# Fitting a nanobody to a helix-turn-helix regulator

How does a protein grip a surface that mixes charged side chains, exposed backbone and small greasy patches? Polar groups must give up water to meet a partner, and nonpolar groups help only if they fit. That was the problem posed by this site on a helix-turn-helix transcriptional regulator from Bacillales, and the binder was a nanobody (VHH). All structures and binding effects here were computed, and none should be taken as a laboratory result.

Target sequence: MIKRSRDALDELYTPSDEEEEREPLRIVLKIGEVLKTRGMTQKELAELTGIRPSAISVLARGYIERLNLDHVERIANALNIEDINELISLEPESEAQQYSR

Starting nanobody: QVQLQESGGGLVQPGGSLRLSCAASGDVSGINKVGWYRQSPGKQRELVATINSAGLIAHVYSVKGRFTISRENAKNAWYLQMNSLKPEDTGVYYCHARFYDGTESWGQGTQVTVSS

Predicted starting complex, target first:
């Protein structure tokens, strides 16, 4: 009699398929860098989008408690941005510090 | 640093088109970006569109799809093509240049009137 269940269990319990541990990803807001690249002030962005200057300042510095999707959409539309990765992305933790987060 | 002169304004019916021009004289090499502003009666001057030295553009939402900012390098000129004009677009339109050193220059403005 073949002990199929033991052989199957050995295959199921063989070494973990865990991959090499990868660096954690962090959400990064790129609005500050976008302003620098465009030579645009926070005041100008506020004027173009109708967003309060204080909210623009928080977004540009990356200090936020909650992300307002309407604000992100207004910014993208005003700047003719179609790729959300130009405004927000996931980056390895070691690289995230260059984006004000 | 530069003198900016707007032209192309006028009276036009709703749904019509106008092309504003902004010509720069003097040394334009330090210009970081150019923008069009407008001031409607009883309102504060508002930013309408910008274009920087790399050609990146932005427009205020109310004009998106109707207005297009552009540059003609050979003439040191910038344009605002205005299509599908509405009475709300009425105002004095100003050309504005910001330099890399932070200084600014303004034109004298050109009147745009959209009325039936």
């Amino acid at each position: 009699m073949i002990k199929r269940s033991r052989d199957a269990l050995d295959e199921l319990y063989t070494p973990s398929d865990e991959e090499e541990e990868r660096e954690p990803l962090r959400i990064v807001l790129k609005i500050g860098e976008v302003l620098k690249t465009r030579g645009m002030t926070q005041k100008e962005l506020a004027e173009l989008t109708g967003i309060r200057p204080s909210a623009i300042s928080v977004l540009a510095r990356g200090y936020i408690e909650r992300l307002n999707l309407d604000h992100v959409e207004r910014i993208a539309n005003a700047l003719n941005i179609e790729d959300i990765n130009e405004l927000i992305s996931l980056e390895p933790e070691s690289e995230a510090q260059q984006y004000s987060r | 640093q530069v003198q900016l002169q707007e032209s192309g304004g006028g009276l036009v019916q709703p749904g019509g088109s106008l092309r504003l021009s902004c010509a720069a004289s003097g040394d334009v090499s330090g210009i970081n970006k150019v923008g069009w502003y407008r001031q409607s009666p009883g309102k504060q001057r508002e930013l309408v569109a910008t274009i920087n030295s790399a050609g990146l553009i932005a427009h205020v939402y109310s004009v998106k799809g109707r207005f297009t900012i552009s540059r003609e390098n050979a003439k040191n000129a910038w344009y605002l093509q205005m299509n599908s004009l509405k009475p709300e677009d009425t105002g004095v339109y100003y050309c504005h240049a910001r330099f890399y050193d932070g200084t600014e220059s303004w034109g004298q403005g050109t009147q745009v009137t959209v009325s039936s």

Residues are numbered sequentially along each chain, without an antibody numbering scheme. The site comprised the target's helical residues Arg38, Glu44, Glu47, Leu48 and Asn77 to Leu79, plus loop residues Gly39 to Thr41 and Asn80. A script chose the substitutions, and each round was compared with the baseline, the best design up to that point.

## Round 1: Position 28

The first substitution put isoleucine in place of Val28, a CDR1 residue with no stable contact to the target. It was expected to enhance affinity, and Ile28 entered the baseline.

Ile28 made no lasting contact either, although the nanobody's framework residue Lys64 now rested against the target's Asn77. The extra carbon may have adjusted packing within the nanobody, but the contacts offered no direct explanation.

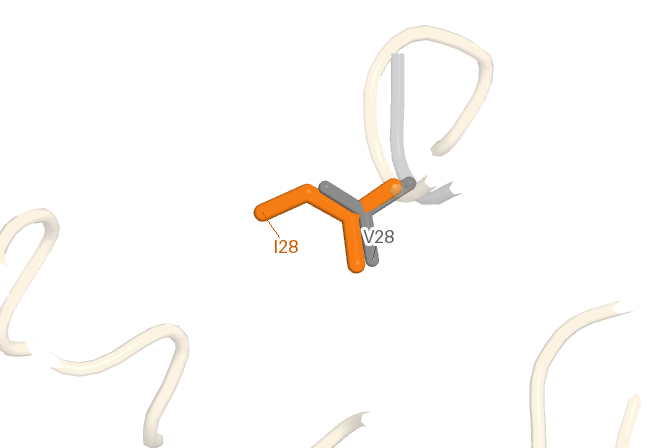
Isoleucine in place of Val28, with no target residue near enough to draw; close-ups show old side chains in gray, new ones in orange and target residues in blue. The close-ups each come from a single predicted structure, whose polar contacts are dashed; only those that persist from model to model count as bonds in the text.

## Round 2: Position 57

In CDR2, threonine went in place of Ile57, whose backbone hydrogen-bonded to the target's Arg38. Predicted affinity was essentially unchanged, so the baseline stayed.

Thr57 kept that bond and reached the target's Asn80 through both backbone and side chain, while the nanobody's Tyr61 lost its contact with target Asn77. New hydrogen bonds may bring little when they merely replace bonds to water.

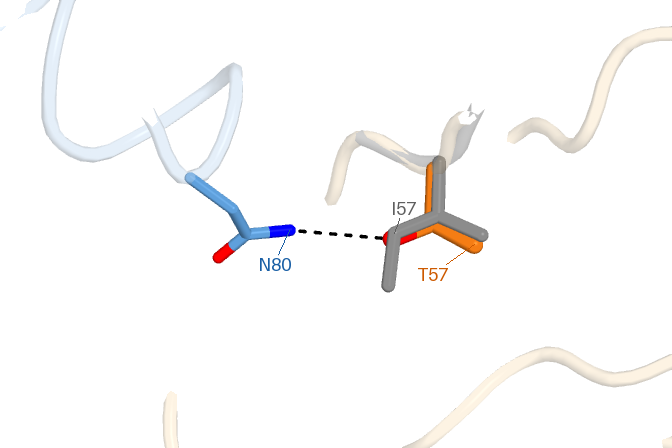
Threonine in place of Ile57, beside the target's Asn80.

## Round 3: Positions 33 and 57

Threonine in place of Ile57 returned, now with alanine in place of Lys33 in CDR1. Ile57 had bonded to the target's Arg38, while Lys33 had formed a salt bridge with Glu44 and a hydrogen bond to the Gly39 backbone. The pair was expected to enhance affinity greatly, and both were carried forward.

Ala33 had no persistent contact, Thr57 bonded as in round 2, and Tyr61 again left Asn77. However, the nanobody's Asn32 and Arg98 now hydrogen-bonded to the Gly39 backbone, and Arg98 lay against the target's Thr41. Since Thr57 alone had been neutral, the gain pointed to Ala33, at least alongside threonine. Removing the lysine probably made room for Arg98 and relieved a crowding of positive charge.

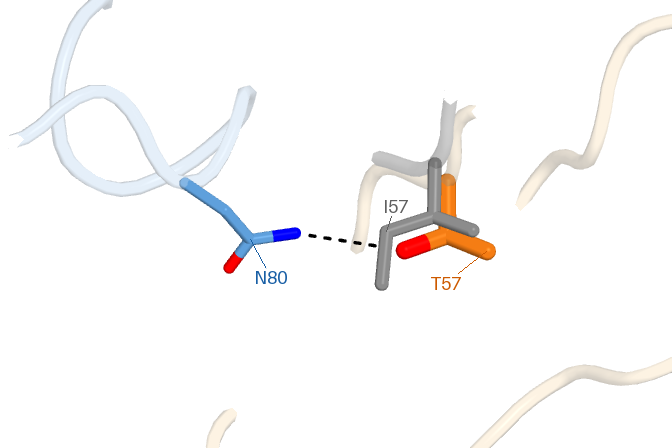
Threonine in place of Ile57, one of this round's substitutions, with the target's Asn80.

## Round 4: Position 58

Glutamine was tried in place of Ala58, a CDR2 residue nestled against the target's Leu48 and Leu79. The substitution was expected to reduce affinity sharply and was dropped.

The model could no longer place the nanobody with confidence. A long polar side chain was probably a poor match for a tight space lined by leucines.

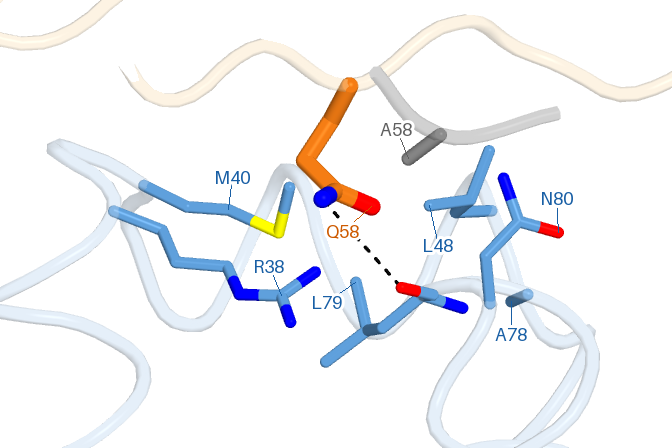
Glutamine in place of Ala58, among the target's Arg38, Met40, Leu48, Ala78, Leu79 and Asn80.

## Round 5: Positions 32 and 57

This round put serine in place of Asn32, which bonded to the target's Gly39 backbone, and proline in place of Thr57, which bonded to Arg38 and Asn80. Together they were expected to reduce affinity, and neither was kept.

Ser32 lost hold of Gly39, Pro57 retained only a backbone bond to Asn80, and the nanobody's Ala58 slipped off Leu79. Proline has no backbone NH to donate, which could explain the lost Arg38 bond, but the two effects could not be separated.

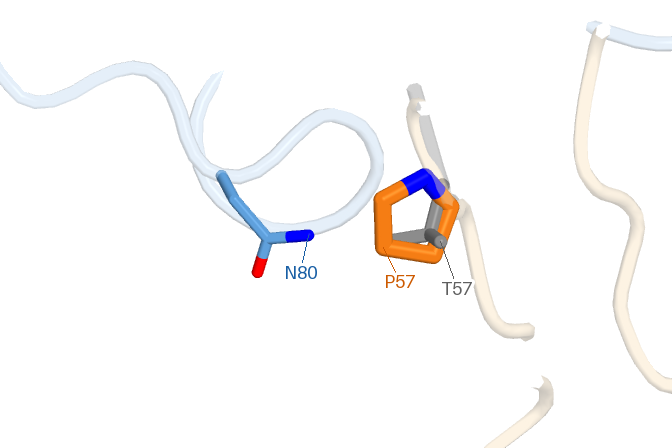
Proline in place of Thr57, next to the target's Asn80.

## Round 6: Positions 50 and 52

CDR2 received aspartate in place of Thr50 and serine in place of Asn52. Thr50 had only grazed the target's Met40 and Leu48, whereas Asn52 had hydrogen-bonded to the Arg38 backbone. A large reduction in affinity was predicted, leaving the baseline as it was.

No reliable binding arrangement emerged. Aspartate may have brought negative charge too near those nonpolar residues and the target's Glu44, or serine may have been too short to reach Arg38.

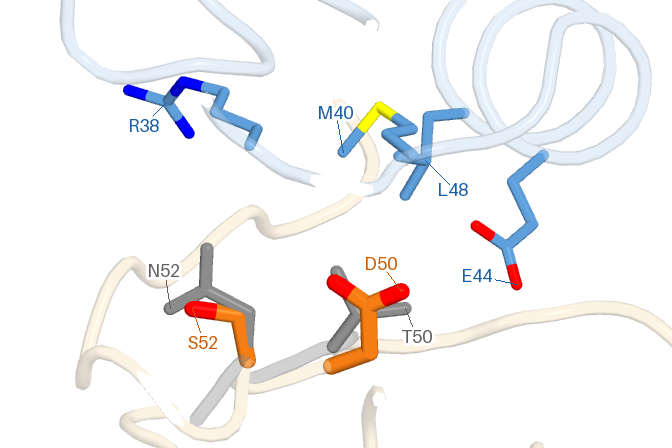
Aspartate and serine in place of Thr50 and Asn52, overlaid on the baseline pose with the target's Arg38, Met40, Glu44 and Leu48.

## Round 7: Positions 32 and 98

Serine in place of Asn32 was next paired with glycine in place of Arg98, in CDR3. Both old residues bonded to the target's Gly39 backbone, and Arg98 also leaned on Thr41 and formed a salt bridge with Glu44. The variant was expected to reduce affinity severely and was set aside.

Its position on the target was uncertain. Glycine could supply neither the charge nor the reach of arginine, a plausible cause, though Ser32 may have contributed.

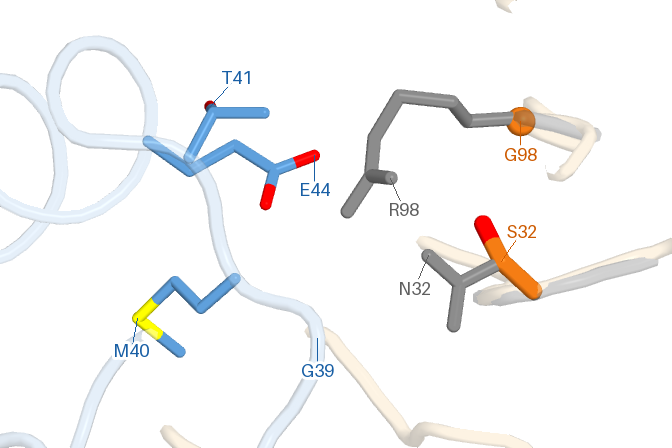
Glycine in place of Arg98 and serine in place of Asn32, superimposed on the baseline pose near the target's Gly39, Met40, Thr41 and Glu44.

## Round 8: Positions 58 and 98

Here glycine went in place of Ala58, which touched the target's Leu48 and Leu79, and serine in place of Arg98, the partner of Gly39, Thr41 and Glu44. Predicted affinity fell steeply, and both were discarded.

Again the model found no convincing complex. The pair removed a nonpolar methyl group and a positive charge from different parts of the interface, and either loss could have mattered.

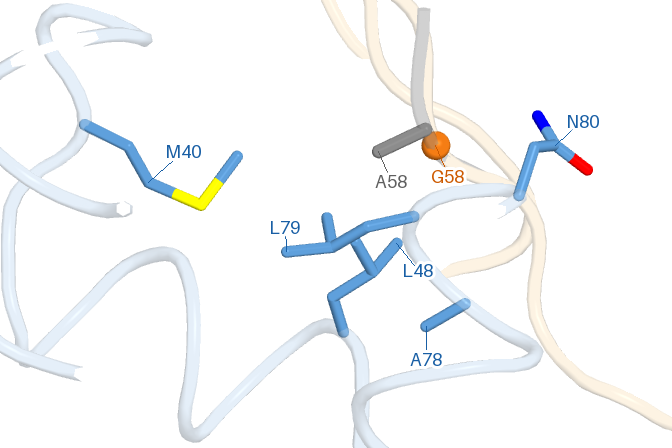
Glycine in place of Ala58, with the target's Met40, Leu48, Ala78, Leu79 and Asn80.

## Round 9: Positions 34 and 56

Leucine went in place of Val34, a CDR1 residue without regular target contact, and glycine in place of Leu56, which lay along the target's Arg38 from CDR2. This combination was expected to reduce affinity substantially, so the baseline held.

Neither new residue engaged the target, although the nanobody's Tyr61 regained contact with Asn77. Arginine's hydrocarbon stem offers a surface that leucine can cover and glycine cannot. Still, the larger Leu34 could also have disturbed the nanobody's own packing.

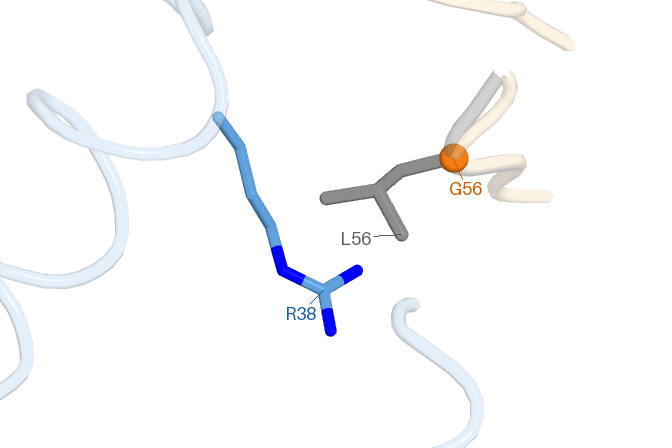
Glycine in place of Leu56, beside the target's Arg38.

## Round 10: Position 32

Alanine was tested in place of Asn32, the CDR1 residue bonded to the target's Gly39 backbone. It was expected to leave affinity about the same, and Asn32 remained.

Ala32 gave up the bond, which therefore seemed dispensable, perhaps because Arg98 also served Gly39. This shifted suspicion in rounds 5 and 7 toward Pro57 and Gly98, although Ser32 was never tested alone.

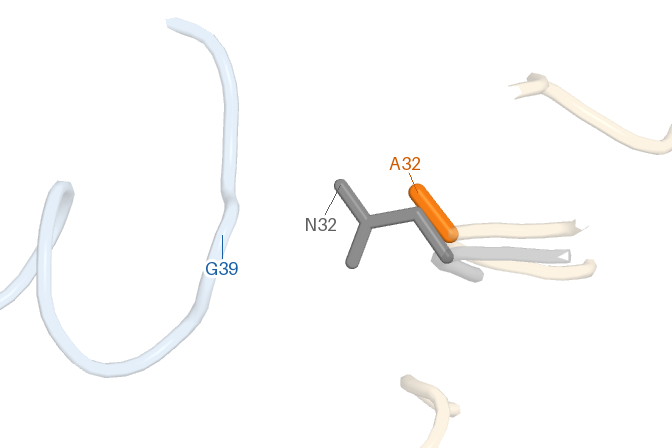
Alanine in place of Asn32, near the target's Gly39.

## Round 11: Position 53

Proline went in place of Ser53, a CDR2 residue that had no consistent contact with the target. The model predicted enhanced affinity, and Pro53 joined the baseline.

The contacts were unchanged and did not explain the gain. Proline restricts backbone motion, so it may have held the loop carrying the nanobody's Asn52 and Leu56 in a shape suited to the target's Arg38.

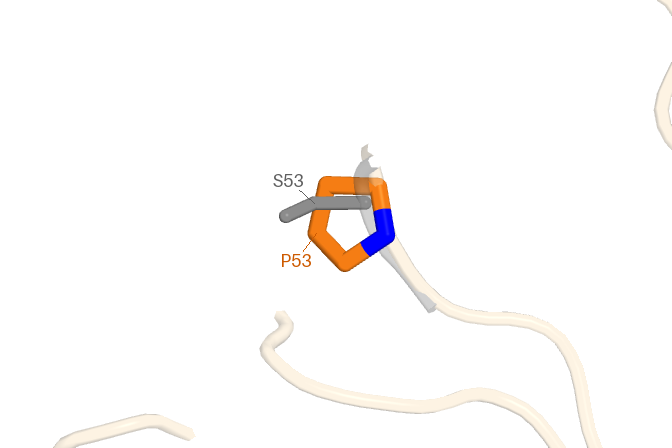
Proline in place of Ser53, with no target residue close enough to appear.

## Round 12: Position 56

Valine was tried in place of Leu56, the residue covering the target's Arg38. Affinity was expected to drop, and leucine stayed.

Val56 still touched Arg38, but neighboring Thr57 lost its backbone bonds to Arg38 and Asn80. The nanobody's Lys64 also gave up a hydrogen bond to target Asn80 and gained one to Asn77. Valine is shorter and branches nearer the backbone, so keeping the contact may have pulled this segment out of alignment.

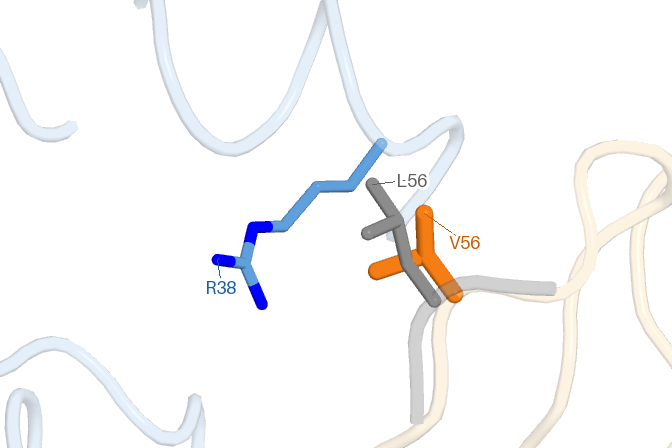
Valine in place of Leu56, against the target's Arg38.

## Round 13: Position 58

Isoleucine went in place of Ala58, which in this baseline lightly brushed the target's Arg38, Met40, Leu48, Ala78, Leu79 and Asn80. It was expected to reduce affinity drastically and was not retained.

The model gave no trustworthy placement. With polar glutamine and nonpolar isoleucine faring alike, size seemed the likelier problem. Alanine's faint contacts probably marked an enclosed space with little room to spare.

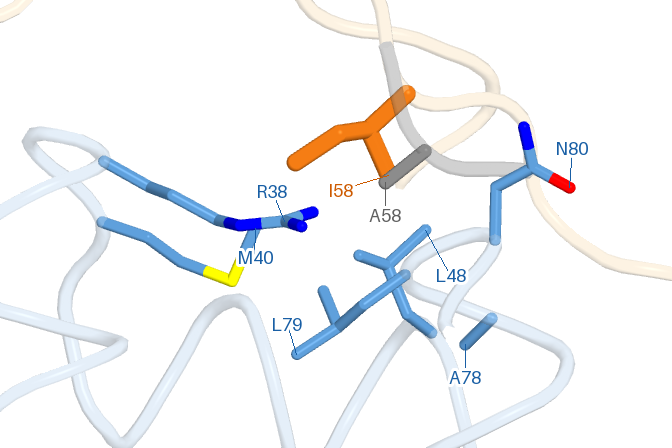
Isoleucine in place of Ala58, surrounded by the target's Arg38, Met40, Leu48, Ala78, Leu79 and Asn80.

## Round 14: Positions 59 and 98

This variant had phenylalanine in place of His59, a CDR2 residue bonded backbone to backbone with the target's Ala78, and asparagine in place of Arg98, which engaged Gly39, Thr41 and Glu44. The prediction was for greatly reduced affinity, so neither was adopted.

Phe59 preserved the Ala78 bond, while Asn98 kept Gly39 but lost Thr41 and Glu44. Elsewhere in the nanobody, Asn32 pressed against Gly39, Leu47 left target Glu47, and Asn52 rested on Arg38 while moving its hydrogen bond to the target's Thr37 backbone. The missing salt bridge was a likely cause, though it was not isolated.

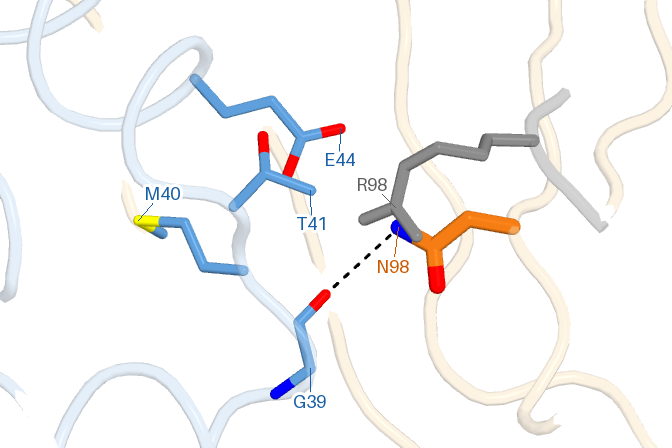
Asparagine in place of Arg98, with the target's Gly39, Met40, Thr41 and Glu44.

## Round 15: Positions 57 and 59

Glutamine went in place of Thr57, the partner of target Arg38 and Asn80, and tyrosine in place of His59, the partner of Ala78. Little change in affinity was expected, and the baseline was kept.

Gln57 lost Asn80, but the backbone bonds to Arg38 and Ala78 survived. Both positions appeared to work mainly through their backbones. The tolerance of tyrosine also made Phe59 a less likely cause of the loss in round 14.

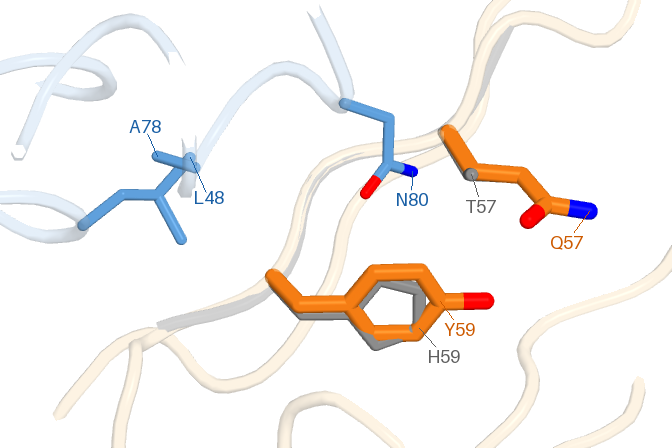
Glutamine and tyrosine in place of Thr57 and His59, near the target's Leu48, Ala78 and Asn80.

## Round 16: Position 98

Tyrosine was put in place of Arg98, which reached the target's Gly39, Thr41 and Glu44. On its own, this substitution was expected to reduce affinity heavily, and arginine stayed.

No dependable complex was modelled. Tyrosine offers bulk and a hydrogen-bonding group but no positive charge. Together with the glycine, serine and asparagine variants, this suggested that arginine's charge and reach both suited the approach to Glu44.

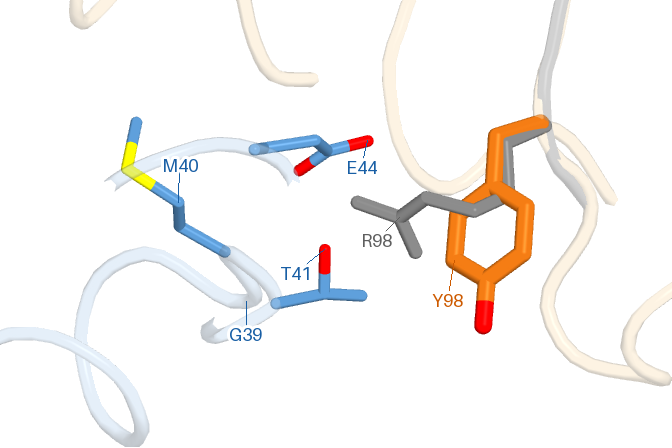
Tyrosine in place of Arg98, laid onto the baseline pose with the target's Gly39, Met40, Thr41 and Glu44.

## What this target wants

The best design was the baseline from round 11, carrying Ile28, Ala33, Pro53 and Thr57. Its interface was modelled with confidence, and it was expected to enhance affinity greatly over the starting nanobody.

Final nanobody: QVQLQESGGGLVQPGGSLRLSCAASGDISGINAVGWYRQSPGKQRELVATINPAGLTAHVYSVKGRFTISRENAKNAWYLQMNSLKPEDTGVYYCHARFYDGTESWGQGTQVTVSS

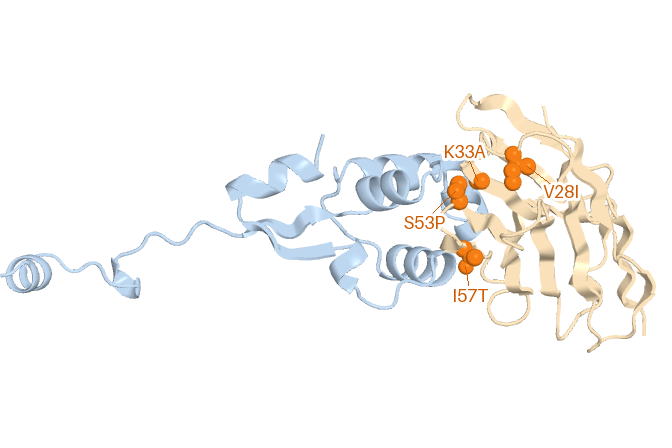
The whole final complex, with the target in pale blue, the nanobody in pale orange and side chains that differ from the start as orange spheres.

The predictions favored a long, positive side chain at nanobody position 98, where arginine engaged the target's Gly39, Thr41 and Glu44, along with a small residue at 33. In CDR2 they favored leucine at 56 against target Arg38, alanine at 58, and intact backbone bonds from 57 and 59 to Arg38 and Ala78, with some freedom in those two side chains.

The nanobody's Asn52 also held the Arg38 backbone, while its framework residues Leu47 and Val60 covered target Leu48, and Lys64 met Asn77 and Asn80. None of these was varied alone. Away from the contacts, the model preferred isoleucine at 28 and proline at 53.

The predictions argued against enlarging position 58, shortening 56 or replacing Arg98 with a neutral residue and, less certainly, against proline at 57 or the pairing of Asp50 with Ser52. Overall, they favored side chains that fitted their space and left the backbone hydrogen bonds undisturbed.